Biochemist: A lone tryptophan stands out among the many charged residues at this site on a GrpB family protein from Mesotoga. Our binder is an antibody Fv.

The target is: MRGKPVIVEEYSTAWPRLFKEEAERISASLNELQKTIEHIGSTAVPGLQAKPVIDIMIGVSSLEQADSCVPSIERTGYLYSPEHEDSMPERRYFERSGSEIYYHVHMVVFGSKFWKEHIFFRNYLR

The starting Fv is: VH: EVQLQESGTELVKPGASVKISCKASGYTFTYYNMHWVKQRPEQGLEWIGYINPSSGSTKYNEKFKVKATLTADQSSSTAYMQLNSLTSEDSAVYFCKRRTLESGEPDYWGQGTTLTVSS VL: DIELTQSPSSLSASLGGKVTITCKASQDIYDVLGWYQHKPGKGPRLLIHYASELQPGIPSRFRGSGSGRDYSFSISNLEGGDIATYYCLQFFDGFTFGGGTKLEIK

This is the structural model for those sequences.
Amino acid sequence: MRGKPVIVEEYSTAWPRLFKEEAERISASLNELQKTIEHIGSTAVPGLQAKPVIDIMIGVSSLEQADSCVPSIERTGYLYSPEHEDSMPERRYFERSGSEIYYHVHMVVFGSKFWKEHIFFRNYLR
Amino acid sequence: EVQLQESGTELVKPGASVKISCKASGYTFTYYNMHWVKQRPEQGLEWIGYINPSSGSTKYNEKFKVKATLTADQSSSTAYMQLNSLTSEDSAVYFCKRRTLESGEPDYWGQGTTLTVSS
Amino acid sequence: DIELTQSPSSLSASLGGKVTITCKASQDIYDVLGWYQHKPGKGPRLLIHYASELQPGIPSRFRGSGSGRDYSFSISNLEGGDIATYYCLQFFDGFTFGGGTKLEIK
Repeated sequence: MRGKPVIVEEYSTAWPRLFKEEAERISASLNELQKTIEHIGSTAVPGLQAKPVIDIMIGVSSLEQADSCVPSIERTGYLYSPEHEDSMPERRYFERSGSEIYYHVHMVVFGSKFWKEHIFFRNYLR
Repeated sequence: EVQLQESGTELVKPGASVKISCKASGYTFTYYNMHWVKQRPEQGLEWIGYINPSSGSTKYNEKFKVKATLTADQSSSTAYMQLNSLTSEDSAVYFCKRRTLESGEPDYWGQGTTLTVSS
Repeated sequence: DIELTQSPSSLSASLGGKVTITCKASQDIYDVLGWYQHKPGKGPRLLIHYASELQPGIPSRFRGSGSGRDYSFSISNLEGGDIATYYCLQFFDGFTFGGGTKLEIK
């Protein structure tokens, strides 16, 4: 992953579209293994200033299923980053840099605490 | 606007084959699996299977594995279901249905194709 | 293959009343279940997704609950427009519809 400085920007109406296009690419590679793909984080809240990071949360049936999806996610151009799993064992994490936007994928068990908290927080702010 | 347009009503004889179409518009066809569902008034709804239009990969309900063949044509954004060796049990309404990505996203179905198998 | 046992197969209820339909899966499906309304001559209509999430535009008198293998769907304050057949659908592994519940208003 390249460590570019990331600056808070005004809300961009392109962020929902960029999420949708990326979710479509990822979903095609997972072939029904994902239960849902959600836009989360600050860029998922219309009108909110945010660093230009598209946070994508993928709900799966188990962490074992998440592990089985790693090759498929990597084939779409993501880098699997397991080094944080000691502190966050409930998540599998991936990163990809676009030309002007960063993408983070959080693969978690659907309906888990992580999933519920991020969905509720996003929906509350919307 | 996402639309799924199915082929029209079919009247066929027992033993024949039929190919039902589902033309997609308003989205990128290859990014979403297409599902097929059989509906009979007294037997309810039954899932037949799906196709991944980008890879051609399919999955079938075991009940329909021999009866149905799912294909897709990327150039026309059209999914197809062929039903073989038709009997009266195949008389039904057949729906195509697009995979939903996100919670809260609308659920997209074709209008249904009525197939009648009679001598 | 995941089986869904939906009960009852038919219901008769009064306007303004409440009905409850159950759906039991042959294994855990982790809330990966939807509830559909189907009226003759129309395509199925999704009411509840992921066991309990009400779809946009669906009245809150429709409600879903449950977890694991055991799921419930209820309709409160029944209206004539609720006459339909209702189905659960699991989409955890493949797709399986429940057998359906025909609702009549007497």

Structural biologist: Every structure and outcome here comes from prediction, with no binding measured. H: and L: mark the heavy and light chains, each numbered sequentially, and unprefixed residues, like that tryptophan, W115, belong to the target.

Biochemist: What does the first round, L:Y50V in CDR-L2, do?

Structural biologist: It is predicted to be beneficial, and becomes the current lead. The tyrosine hydrogen-bonds to the K35 backbone and lies against T36 and F110. Valine keeps only F110, while L:F91 gains contact with K35. Perhaps the smaller side chain lets the light chain settle differently.

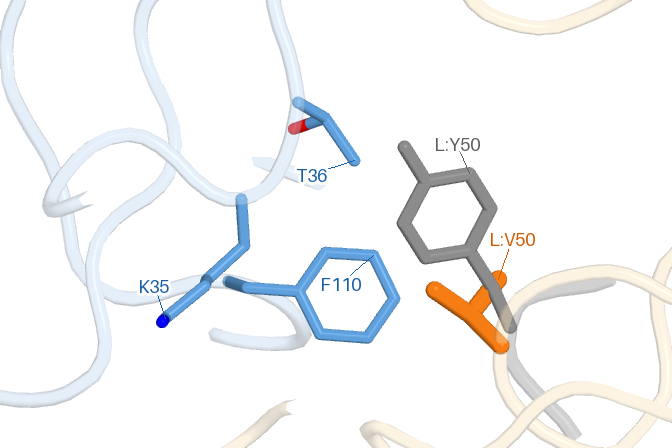
L:Y50V is shown with the old side chain gray, the new one orange and target residues K35, T36 and F110 blue. Dashes in these pictures mark polar contacts in a single prediction; only those that persist from model to model count as bonds in the text.

Biochemist: How about H:S57D with L:V32W?

Structural biologist: Computed binding goes down sharply. Aspartate, like serine, only grazes N31. In CDR-L1, tryptophan reaches beyond valine's K35 contact to Q34, V60 and S61, but L:F92 loses its backbone hydrogen bond to K35. Either bulk or added charge could be responsible.

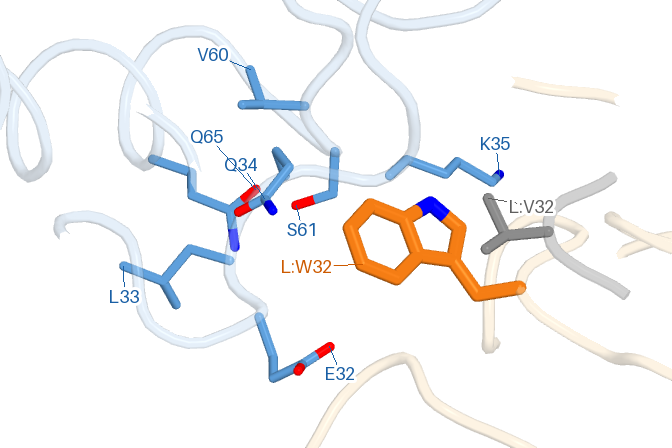
L:V32W is shown with Q34, K35, V60 and S61.

Biochemist: And H:G104L, in CDR-H3?

Structural biologist: That is predicted to be strongly deleterious. Glycine has no steady contact, and leucine merely brushes R122, N123 and R126. The pose shifts, and L:V32 and L:F91 lose K35. The loop may need glycine's flexibility or small size.

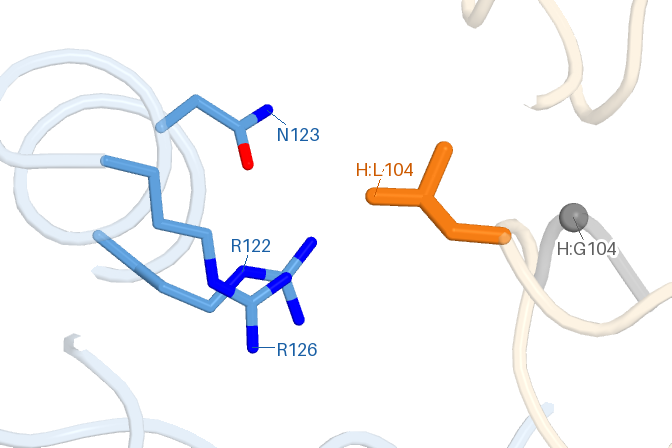
H:G104L is shown with R122, N123 and R126.

Biochemist: What about H:H35R with L:Y30F?

Structural biologist: Computed binding falls steeply. The CDR-H1 histidine hydrogen-bonds to E32, whereas arginine bonds to the R126 backbone in a different pose altogether. There the phenylalanine meets F110 and W115, where tyrosine only skimmed F110. Arginine may be too long for the original arrangement, though neither mutation is isolated.

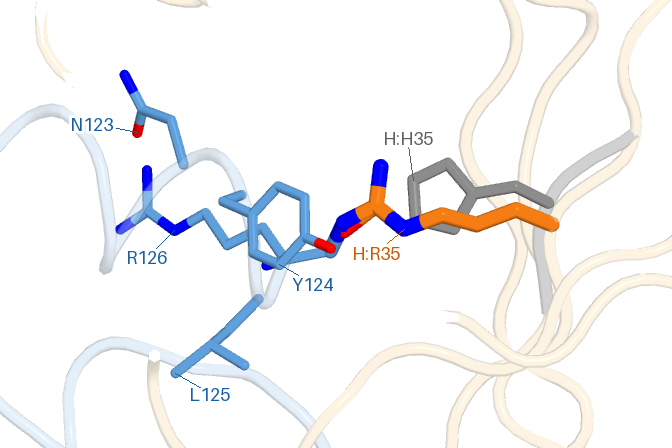
H:H35R is shown with N123, Y124, L125 and R126, the old binder laid onto the new pose.

Biochemist: Then H:N33K with H:S103V?

Structural biologist: The pair is predicted to be highly deleterious, and the Fv cannot be placed reliably. In the current lead, H:N33 hydrogen-bonds to E32 and H:S103 to E38. Valine has no hydroxyl to offer, and lysine may fit poorly despite its complementary charge.

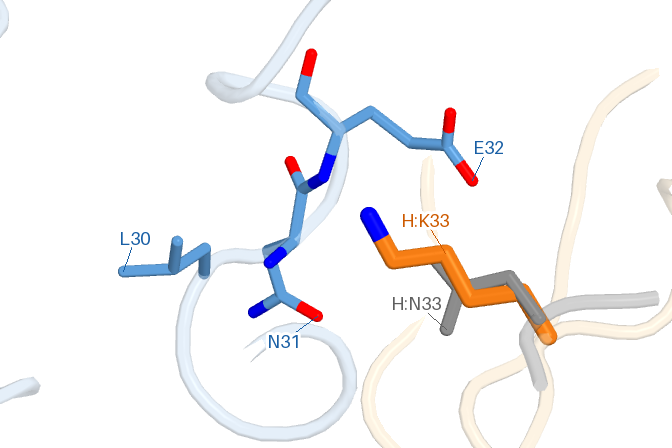
H:N33K is shown with L30, N31 and E32, the variant laid onto the earlier pose.

Biochemist: What happens with H:Y50Q, in CDR-H2?

Structural biologist: Computed binding drops a long way, leaving the pose uncertain. This tyrosine rests against E32 and hydrogen-bonds to the N31 backbone. Glutamine can form hydrogen bonds too, so the ring's shape and reach probably matter.

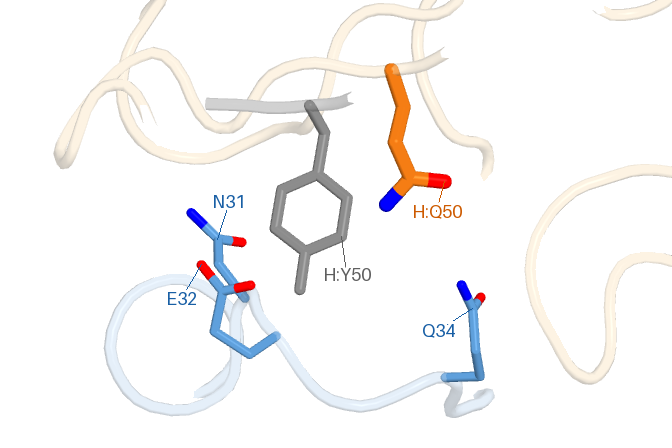
H:Y50Q is shown with N31, E32 and Q34.

Biochemist: And H:Y31F together with H:N52F?

Structural biologist: They are predicted to be severely deleterious. H:Y31 lies against E24, and H:N52 hydrogen-bonds to N31 and the A28 backbone. In a shifted pose, both phenylalanines move to Y11, and contacts with E24 and E32 are lost. Removing the polar groups may unseat these loops.

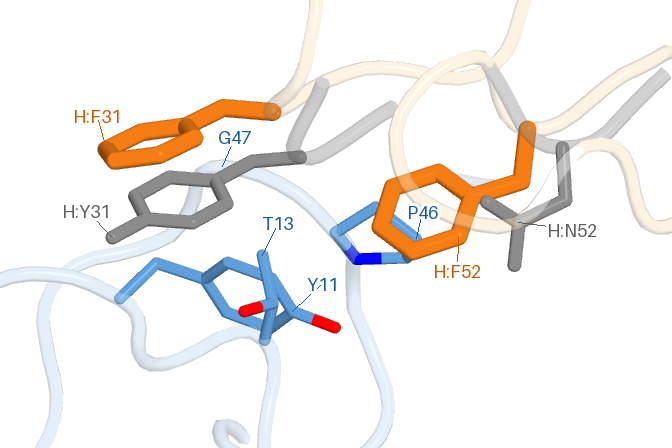
H:Y31F and H:N52F are shown with Y11, T13, P46 and G47, the old binder laid onto the new pose.

Biochemist: How does L:F95N fare, in CDR-L3?

Structural biologist: Computed binding goes down heavily, and no dependable pose emerges. The phenylalanine sits against E32, and a small amide probably cannot replace its broad surface.

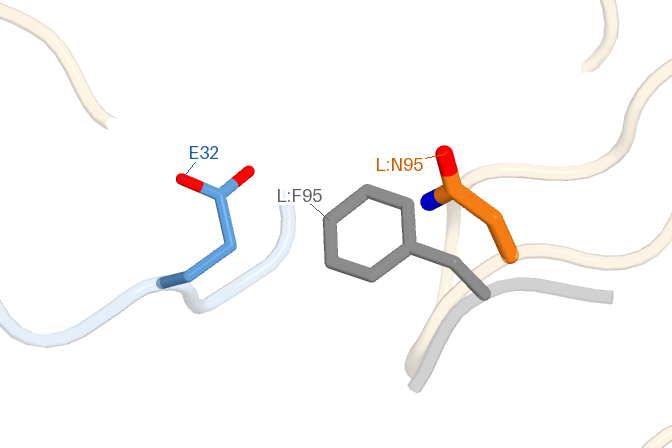
L:F95N is shown with E32.

Biochemist: What of H:R99Q with L:E53D?

Structural biologist: Computed binding goes up, and both enter the current lead. The CDR-H3 arginine forms a salt bridge with E32 and hydrogen-bonds to the Q34 backbone; glutamine bonds to N31 instead as the pose shifts. In CDR-L2, glutamate has no steady partner, but the shorter aspartate gains a salt bridge with R122 and a hydrogen bond to N123, despite the like charge of nearby E38. These may offset the lost E32 contacts, but the credit cannot be divided.

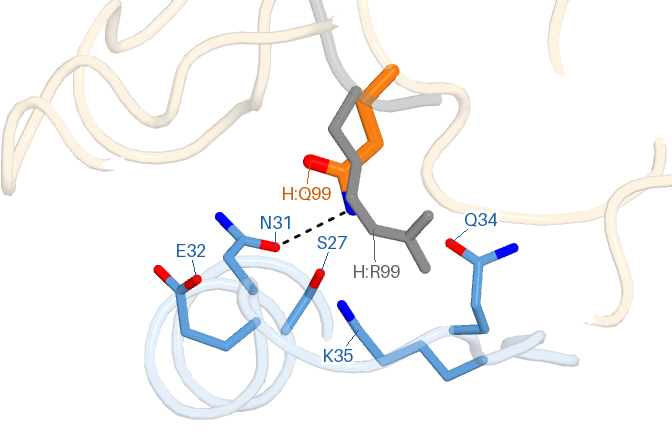
H:R99Q is shown with S27, N31, E32, Q34 and K35.

Biochemist: What does H:G104L do on this background?

Structural biologist: It is predicted to be deleterious, though less so than before. Leucine only just reaches R126, so it seems to gain little in exchange for glycine's backbone freedom.

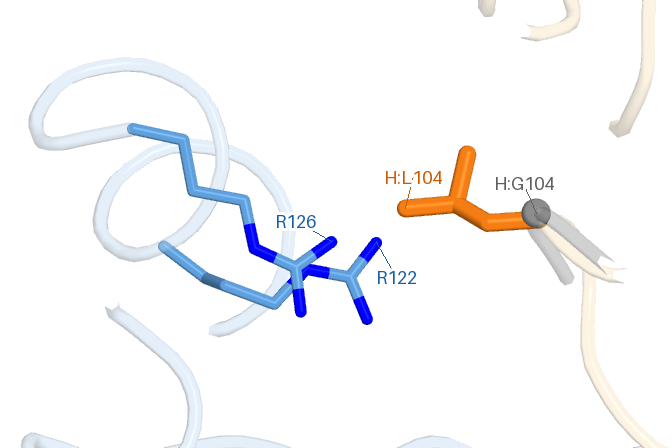
H:G104L is shown with R122 and R126.

Biochemist: And H:S57N, in CDR-H2?

Structural biologist: The mutation is predicted to be neutral, so the current lead stays. Serine now hydrogen-bonds to E32, while asparagine simply leans against it, suggesting that this bond is dispensable.

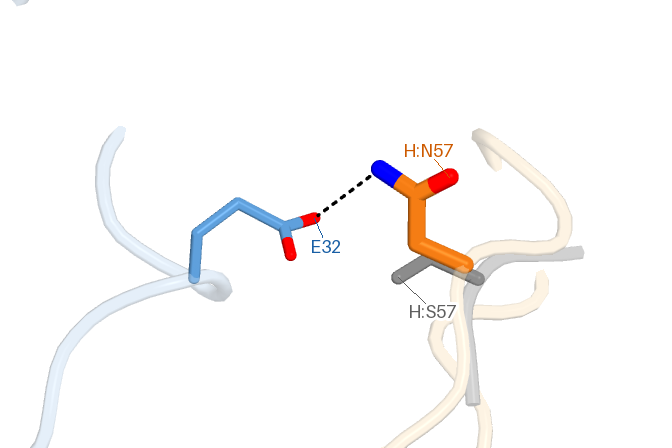
H:S57N is shown with E32.

Biochemist: How about H:E102S with H:G104L?

Structural biologist: Computed binding declines steeply. Serine trades glutamate's contact with F19 for a hydrogen bond to E38, and leucine now presses against R122 and R126, but H:Y31 and H:N33 lose their bonds to N31. The drop exceeds that for leucine alone, so serine appears to add a cost in this combination.

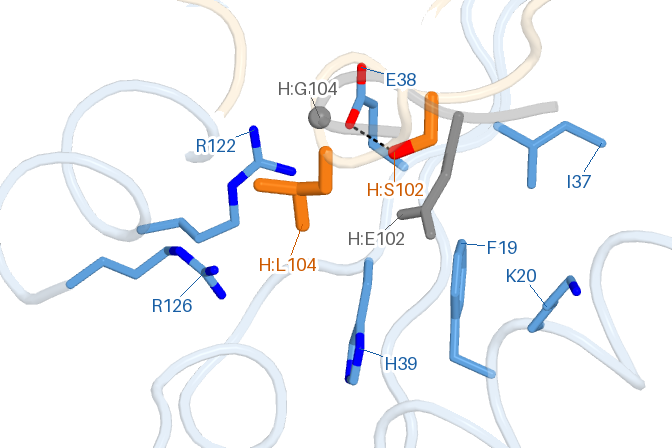
H:E102S and H:G104L are shown with F19, E38, R122 and R126.

Biochemist: And H:N33D with H:G104L?

Structural biologist: This pairing is predicted to be strongly deleterious. Aspartate exchanges asparagine's hydrogen bond to the N31 backbone for a salt bridge with K35, while leucine finds no steady partner. The pose shifts, and H:Y31 loses A28 and N31. Since leucine is already unfavorable, this says little about aspartate alone.

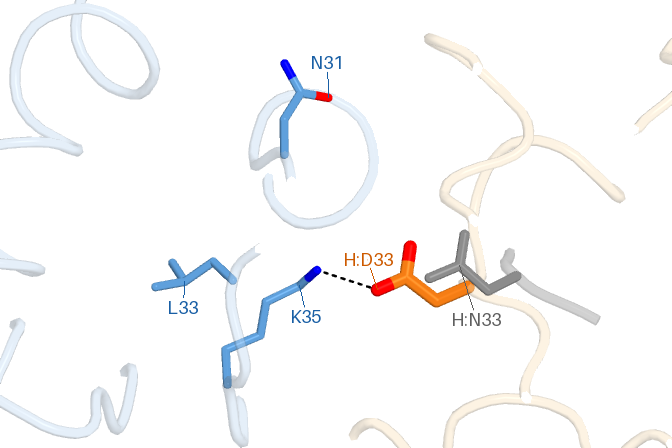
H:N33D is shown with N31, L33 and K35.

Biochemist: What comes of H:S57A with L:F95V?

Structural biologist: Computed binding is far lower, with no trustworthy pose. Alanine cannot make serine's bond to E32, and valine removes the ring that now lies against Q34. The results for H:S57N and L:F95N make the lost ring the likelier cause.

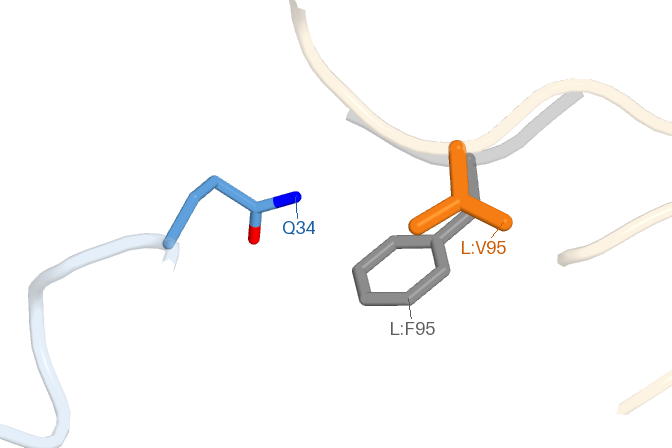
L:F95V is shown with Q34, the variant laid onto the earlier pose.

Biochemist: What about H:Y31L with H:Y32K?

Structural biologist: The predicted effect is very deleterious, and the placement becomes unreliable. Both CDR-H1 tyrosines lie against helical E24, with H:Y32 also hydrogen-bonding to it and H:Y31 reaching A28. Lysine's charge should suit E24, but apparently does not make up for losing the rings.

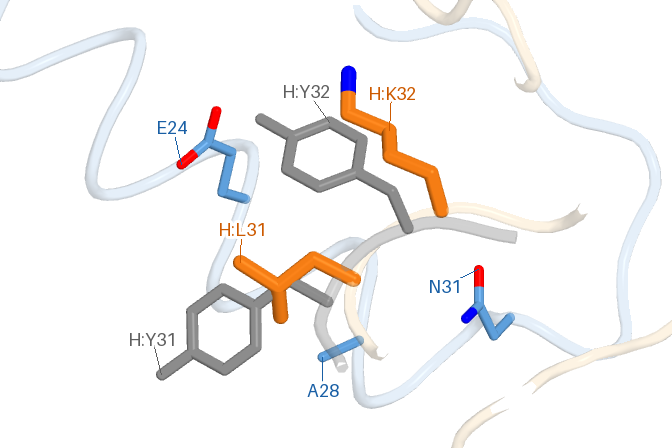
H:Y31L and H:Y32K are shown with E24, A28 and N31.

Biochemist: And H:N33D with L:V50Y?

Structural biologist: Computed binding goes up, and the pair joins the current lead. Aspartate again leaves N31 for a salt bridge with K35. Where valine touches only W115, the restored tyrosine spans T36, E38 and W115 and hydrogen-bonds to E38. The pose shifts, bringing H:Y50 against E32 and the L33 backbone. Tyrosine now has different partners than at the start, which may explain why both directions of this swap feature in gains, though its share here is not isolated.

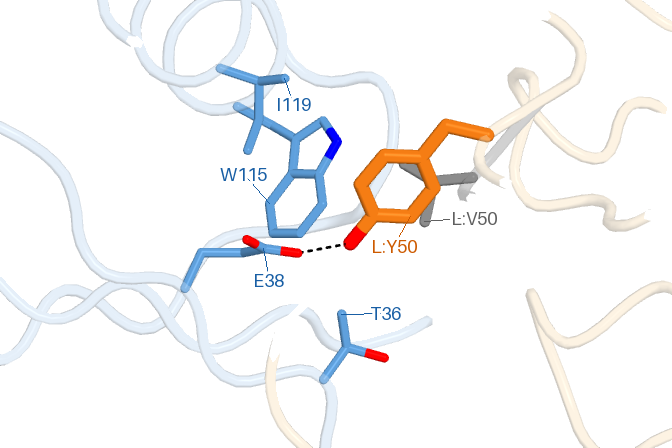
L:V50Y is shown with T36, E38, W115 and I119.

Biochemist: Which design is best overall?

Structural biologist: That last one, with H:N33D, H:R99Q and L:E53D, and tyrosine back at L:50. Its predicted binding is far better than the start's, and its modelled interface is confident.

Its sequence is: VH: EVQLQESGTELVKPGASVKISCKASGYTFTYYDMHWVKQRPEQGLEWIGYINPSSGSTKYNEKFKVKATLTADQSSSTAYMQLNSLTSEDSAVYFCKRQTLESGEPDYWGQGTTLTVSS VL: DIELTQSPSSLSASLGGKVTITCKASQDIYDVLGWYQHKPGKGPRLLIHYASDLQPGIPSRFRGSGSGRDYSFSISNLEGGDIATYYCLQFFDGFTFGGGTKLEIK

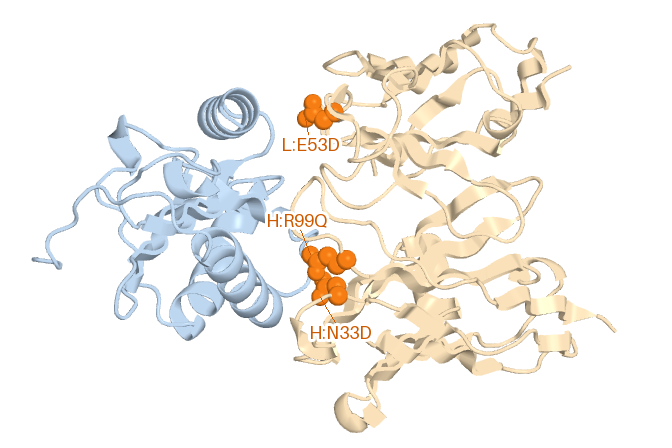
The whole final complex is shown with the target pale blue, the binder pale orange and the side chains that differ from the start as orange spheres.

Biochemist: So what does this target want from a binder?

Structural biologist: The predictions favor aromatic rings against its long polar side chains: H:Y31 and H:Y32 at E24, H:Y50 at E32, and L:F95 at Q34. They also favor polar partners for the stretch from N31 to E38, with H:N52 at N31, acidic H:D33 and neutral H:Q99 at K35, and the H:S103 hydroxyl at E38. H:L101 pairs backbones with I37, H:E102 forms a salt bridge with R122, and L:Y50 covers W115 in this pose. L:D53 arrives in a favorable pair but has no clear final contact. H:57 tolerates serine or asparagine.

The predictions argue against replacing those CDR-H1, CDR-H2 and CDR-L3 rings, and against leucine in place of H:G104. Less certainly, since the evidence comes from paired mutations, they disfavor long basic residues at H:33 and H:35 and bulky rings at H:52 and L:32.